The target was a DUF2267 domain-containing protein from Actinomycetes.

Target sequence: MTPTGYPAFDSTLKKTNGILKQIERSYSWPKERRNQSYAALRVVLHTLRDRLTVEEAAQLSAQLPLLVRGIYFEGWDPSKVPIKMHRDDFLRRIRDDFPFELPDGIERLVGTTLEALRRHVTVGEWNDVRASLPKDLVAILP

Starting binder sequence: GEEEEEEESDEELELAIVPIIAEVIKALEKALAAGDRAKVDEILKEKKKILVEKYGLDEESVDEFLEELREILESVRNQ

Predicted complex (target, then binder):
Amino acid sequence: MTPTGYPAFDSTLKKTNGILKQIERSYSWPKERRNQSYAALRVVLHTLRDRLTVEEAAQLSAQLPLLVRGIYFEGWDPSKVPIKMHRDDFLRRIRDDFPFELPDGIERLVGTTLEALRRHVTVGEWNDVRASLPKDLVAILP
Amino acid sequence: GEEEEEEESDEELELAIVPIIAEVIKALEKALAAGDRAKVDEILKEKKKILVEKYGLDEESVDEFLEELREILESVRNQ
């Protein structure tokens, strides 16, 4: 029996590449620096995931493209969440885990990455995520 | 509707595949960190077989997906 294509697989590749390209365009990074945009996506996803309760993290994940959702869940330890983070903790954790130099600092990278992700999440779900976060941290969400 | 039925089937398939993708990422990162190229090839072959044969996904699409993922993860590890 011949396998048939699954449109969601093509869609998730397109959506994931779109997210990476949006980050790359903001920084004028060439395609050869895709490892940097991937690292940005991974660390922002993981840090946001770990700030959320198990229920909140699961609700957000349901909106993510398939490959992005796989990245999001890799390494997740639900017995250790939510990790209490205000704005500076959140940014520091991302900066510590992001292995590339950023002359403009980490906050711009975080904002760019979150904006790219927001395009794939309903307004209602994005607002629910914002409502679950401390006020100073919410300020960096688009 | 036919579009609604197809969307529900896609959602069920996605739920089954997400753990596989997370496992691929974890396994590849570990093998790449160890410099074990034979293990990398075995992971890709094993996961391709599961995705194509068990879940009926298009072989060419799965190949493209897994190869792109490997290239990305290998580039991150070399930093």

All structures and outcomes described here were predicted by a model, and none was checked by experiment.

The first variant, K26R, altered a lysine in binder helix 1 that lay against target E74. Predicted binding was unchanged, and the starting design remained the reference. The arginine formed a salt bridge with E74, but such pairs often gain little when they must compete with water.

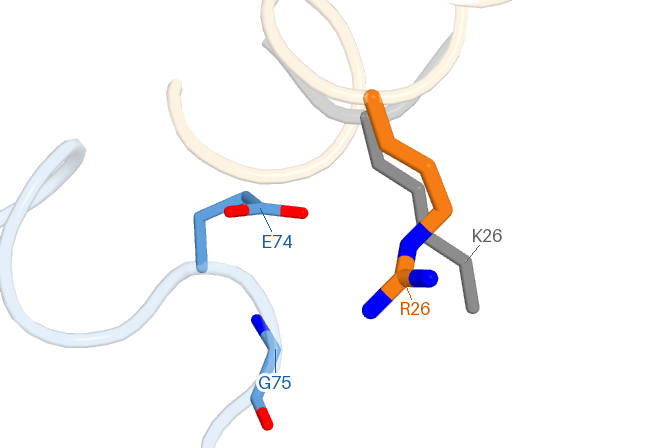
K26R near target E74 and G75, with the old side chain in gray, the new one in orange and target residues in blue. Dashes in these pictures mark polar contacts in a single prediction; only those that persist from model to model count as bonds in the text.

E29T replaced a helix 1 glutamate that paired with target R42 but also sat near the like-charged target E74. The variant ranked better and became the reference. Threonine made no steady target contact, suggesting that relief from repulsion outweighed the lost salt bridge.

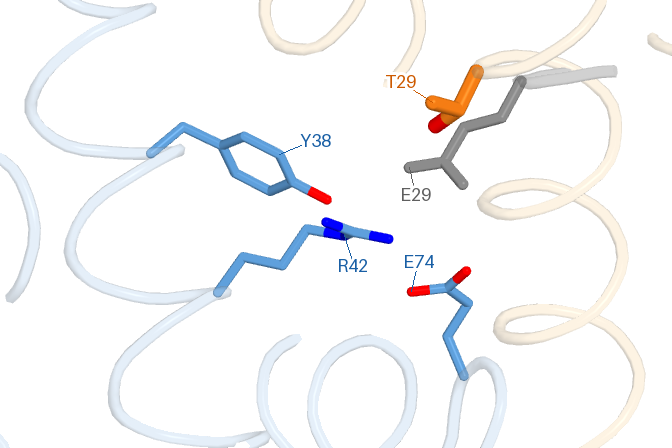
E29T with target Y38, R42 and E74.

V76P changed a valine in the loop after binder helix 3 that rested on target N35 and Y38. Predicted binding improved, and this became the reference. Proline only grazed target E32, so the contacts did not explain the gain; valine may have been a poor fit for the local backbone.

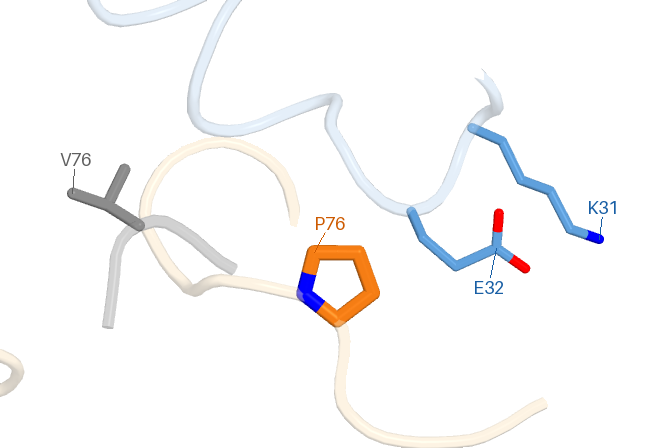
V76P with target K31 and E32, the old binder superimposed on the new pose.

D63E lengthened a helix 3 side chain that had no persistent contact with the target. The ranking did not move, and the change was dropped. Glutamate kept the same charge and also stayed clear of the target.

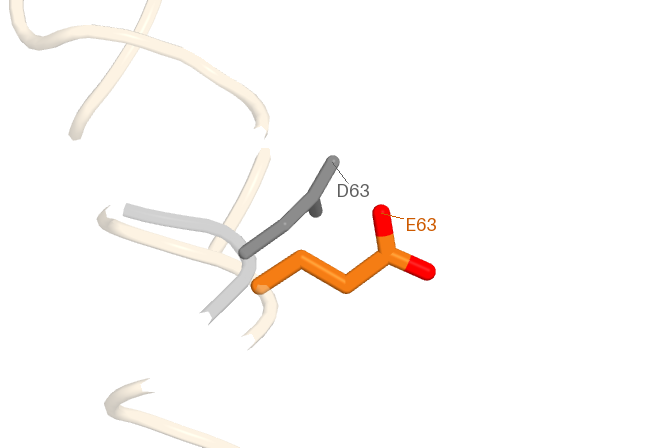
D63E, with no target residue near enough to be shown.

E8L/S75G combined two loop changes: binder E8 had no steady target contact, whereas S75 hydrogen-bonded to target N35. The model judged this variant more likely to bind, and both changes were carried forward. L8 stayed off the interface and G75 merely brushed N35. The serine's hydrogen bond was apparently dispensable, although the gain could not be assigned to either change.

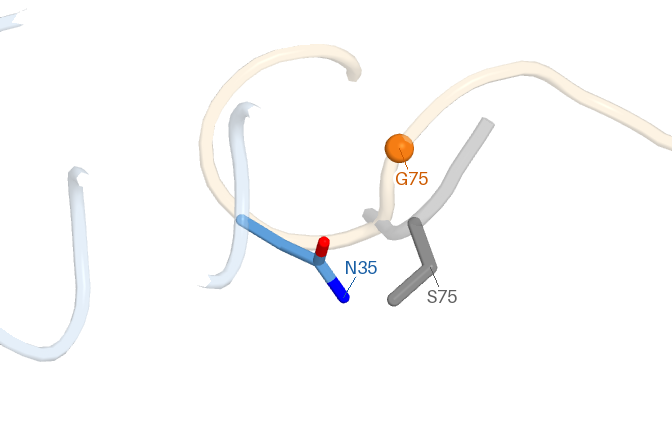
S75G beside target N35.

In K26R/K54R, the first lysine lay on target E74, and the second, in helix 2, made no lasting target contact. Predicted binding was unaffected, so the reference stood. R26 rested on E74 without a salt bridge and R54 stayed away from the target, consistent with two conservative exchanges.

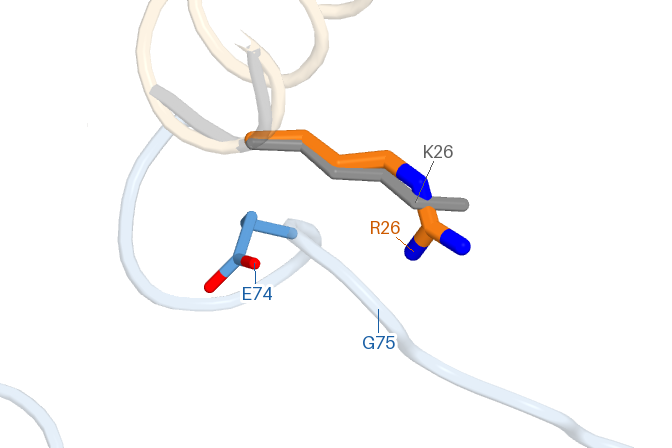
K26R with target E74 and G75.

D58N/E68T/G75L altered binder residues that touched target G5, L13 and, faintly, N35, respectively. Predicted binding was strongly reduced, and the variant was discarded. N58 lay on target T4, while T68 and L75 kept their predecessors' partners. Binder S61 lost its hydrogen bond to the target Y6 backbone, and P76 left target E32. Disturbance at both ends of helix 3 may have outweighed gains elsewhere, including a salt bridge from binder E14 to target R69, but no single change could be blamed.

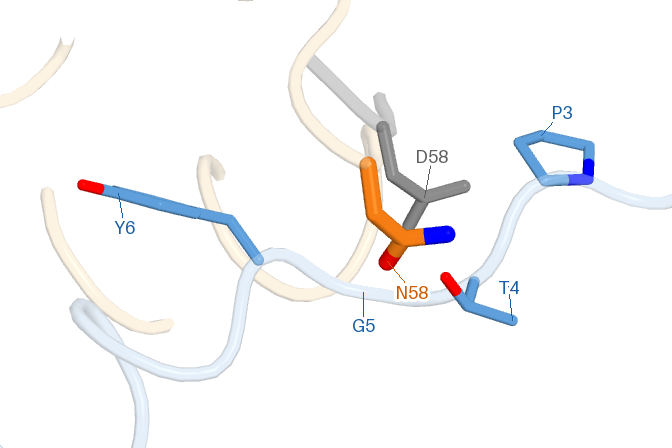
D58N with target P3, T4, G5 and Y6.

E3N/L51F/L73I changed a loop residue and a helix 2 residue, neither in steady contact with the target, and a helix 3 leucine lying on target Y38. This variant ranked better and became the new reference. F51 reached target F9, I73 stayed on Y38, and N3 remained off the interface; binder S61 also settled against target Y6. The new aromatic pairing with F9 was a plausible cause, though it was not tested alone.

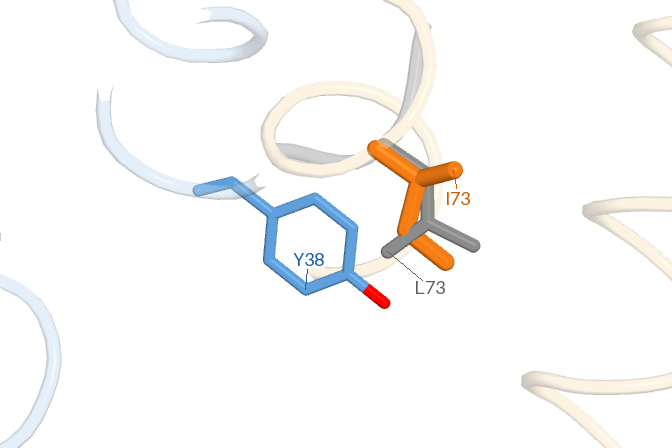
L73I against target Y38.

K26E reversed the charge of the binder residue next to target E74. Predicted binding stayed about the same, and lysine was retained. Glutamate still lay against E74. Together with the arginine variants, this suggested that charge mattered little at this position.

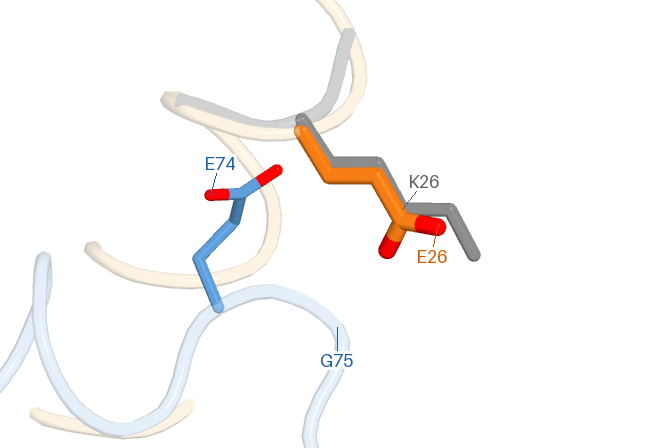
K26E with target E74 and G75.

I25R/D58T/I72L replaced a helix 1 isoleucine on target I71 and E74, the loop aspartate on target G5, and a helix 3 isoleucine on target L20, R34 and Y38. The combination was predicted to impair binding severely and was rejected. R25 gained a hydrogen bond to Y38 and a salt bridge with E74, but approached the positive target R42. T58 bonded to the target T4 backbone, L72 lost L20, and binder S61 lost its hold on target Y6. Placing a charge on a hydrophobic patch and loosening the packing may both have contributed. Both variants that replaced D58 fared poorly, but each carried other changes.

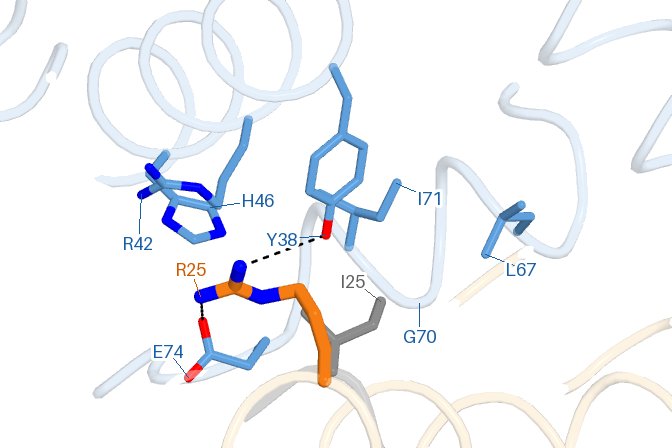
I25R among target Y38, R42, H46, L67, G70, I71 and E74.

K26R was then applied alone to the current reference, in which the lysine still touched target E74. It ranked about equally and was not kept. Arginine contacted the same residue, again indicating a tolerant position.

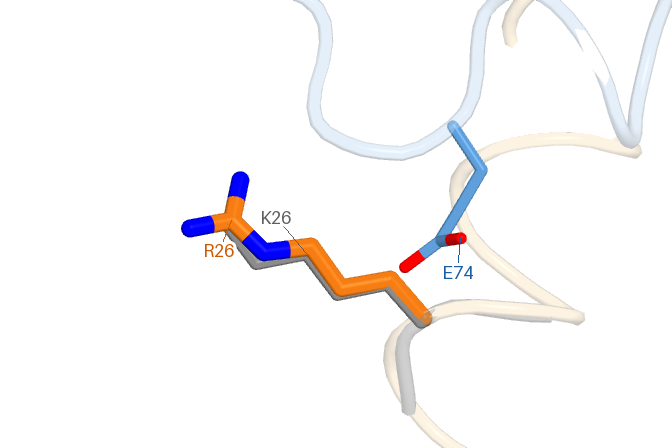
K26R next to target E74.

A22H put an imidazole ring in place of a helix 1 methyl group that sat against target E74. By the model, the variant was much less likely to bind, so alanine stayed. Histidine lay on target F73 instead, and binder V18, I21 and K26 lost their contacts with target R69, G70 and E74, respectively. The ring probably did not fit where the helices approached closely, shifting helix 1.

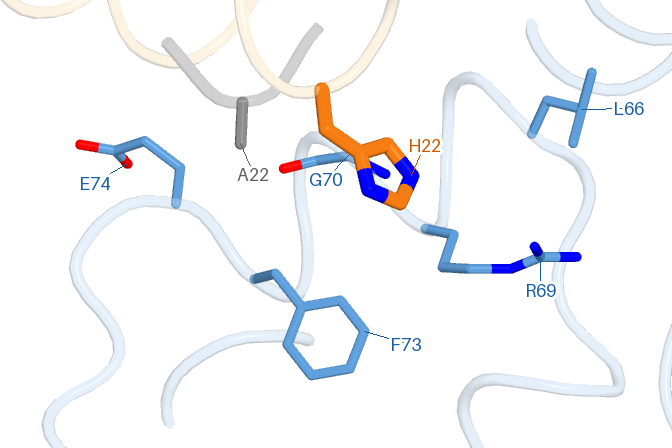
A22H with target L66, R69, G70, F73 and E74.

L57W/V62I enlarged a loop leucine lying on target Y6 and F9 and a helix 3 valine that just reached F9. Predicted binding was reduced, and neither change was adopted. W57 kept both partners and I62 pressed on F9, but binder L13, I21 and D58 lost touch with target Y6, L66 and G5, respectively. The added bulk may have crowded an already filled site.

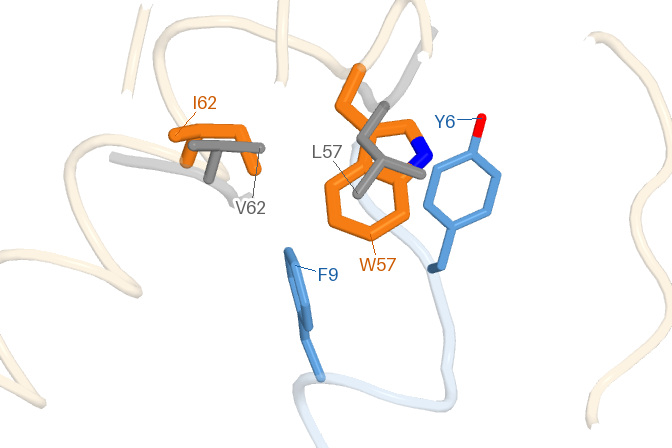
L57W/V62I with target Y6 and F9.

I17V/K54R/E71I shortened a helix 1 isoleucine on target Y6 and L66 and changed two binder residues without stable target contacts. The variant ranked neither better nor worse, leaving the reference in place. V17 kept L66 but lost Y6, while R54 and I71 stayed off the interface. Other binder residues around Y6 may have made this loss tolerable.

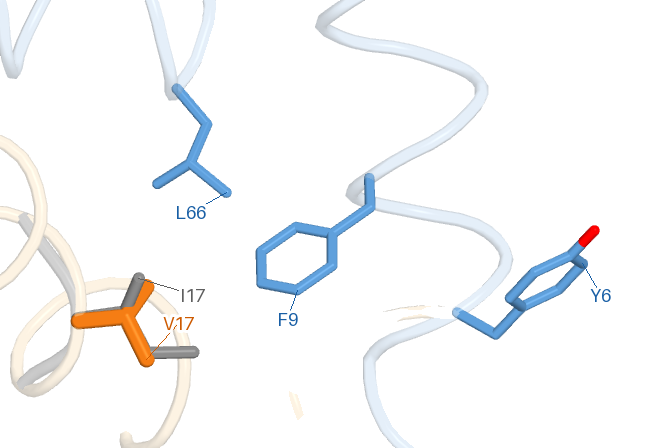
I17V with target Y6, F9 and L66.

L69H replaced a helix 3 leucine in contact with target L67. It ranked far worse and was not retained. Histidine still touched L67, but binder D58 left target G5, and the hydrogen bonds from binder S61 to target Y6 and from binder E68 to target N17 disappeared. A polar ring was probably costly in this hydrophobic setting and may have displaced the helix. The E68 bond was also lost in neutral variants, making it an unlikely main cause.

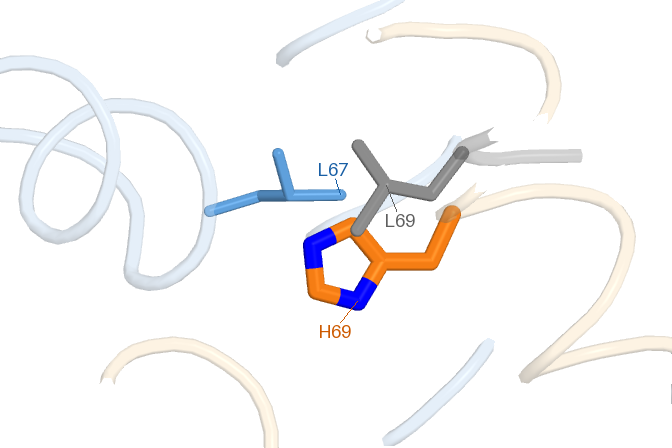
L69H against target L67.

P76H exchanged the loop proline that rested on target E32. Predicted binding was unchanged, and proline was kept. Histidine also lay on E32, so the earlier gain at this position may have owed more to removing valine than to proline itself.

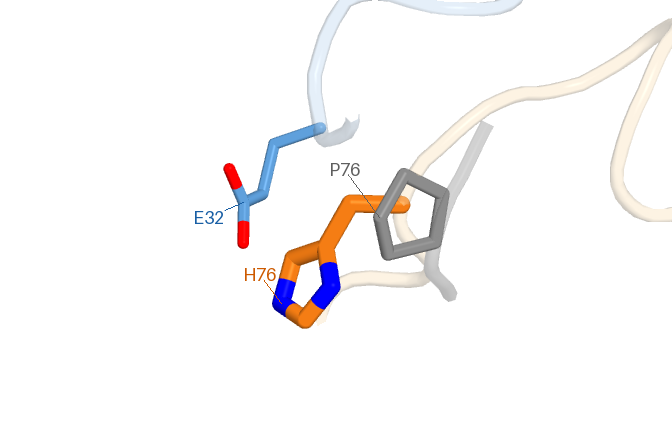
P76H beside target E32.

The best design carried E3N/E8L/E29T/L51F/L73I/S75G/V76P. It ranked far better than the starting design, and its interface was predicted with confidence.

Final binder sequence: GENEEEELSDEELELAIVPIIAEVIKALTKALAAGDRAKVDEILKEKKKIFVEKYGLDEESVDEFLEELREIIEGPRNQ

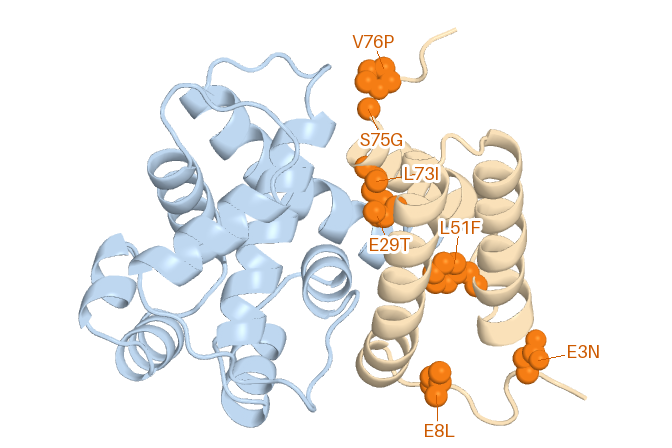
The final complex, with the target in pale blue, the binder in pale orange and side chains that differ from the start as orange spheres.

Overall, the predictions favored a closely fitted, largely hydrophobic interface. Binder I17, I21, I25, F65 and L69 covered the target surface around L66, L67 and I71; F51, L57 and F65 surrounded target F9; and I72 and I73 lay on target Y38. The clearest preferences, from single changes, were a small residue at binder position 22, a nonpolar one at 69 and a neutral one in place of glutamate at 29. Combined changes suggested keeping I25, D58 and I72, with phenylalanine at 51 and glycine at 75, and avoiding extra bulk at 57 and 62. The hydrogen bond from binder S61 to the target Y6 backbone was lost only in strongly disfavored variants and appeared worth preserving. Binder positions 26, 54 and 63 tolerated the changes tried, and 76 accepted proline or histidine. Added salt bridges brought no evident predicted benefit.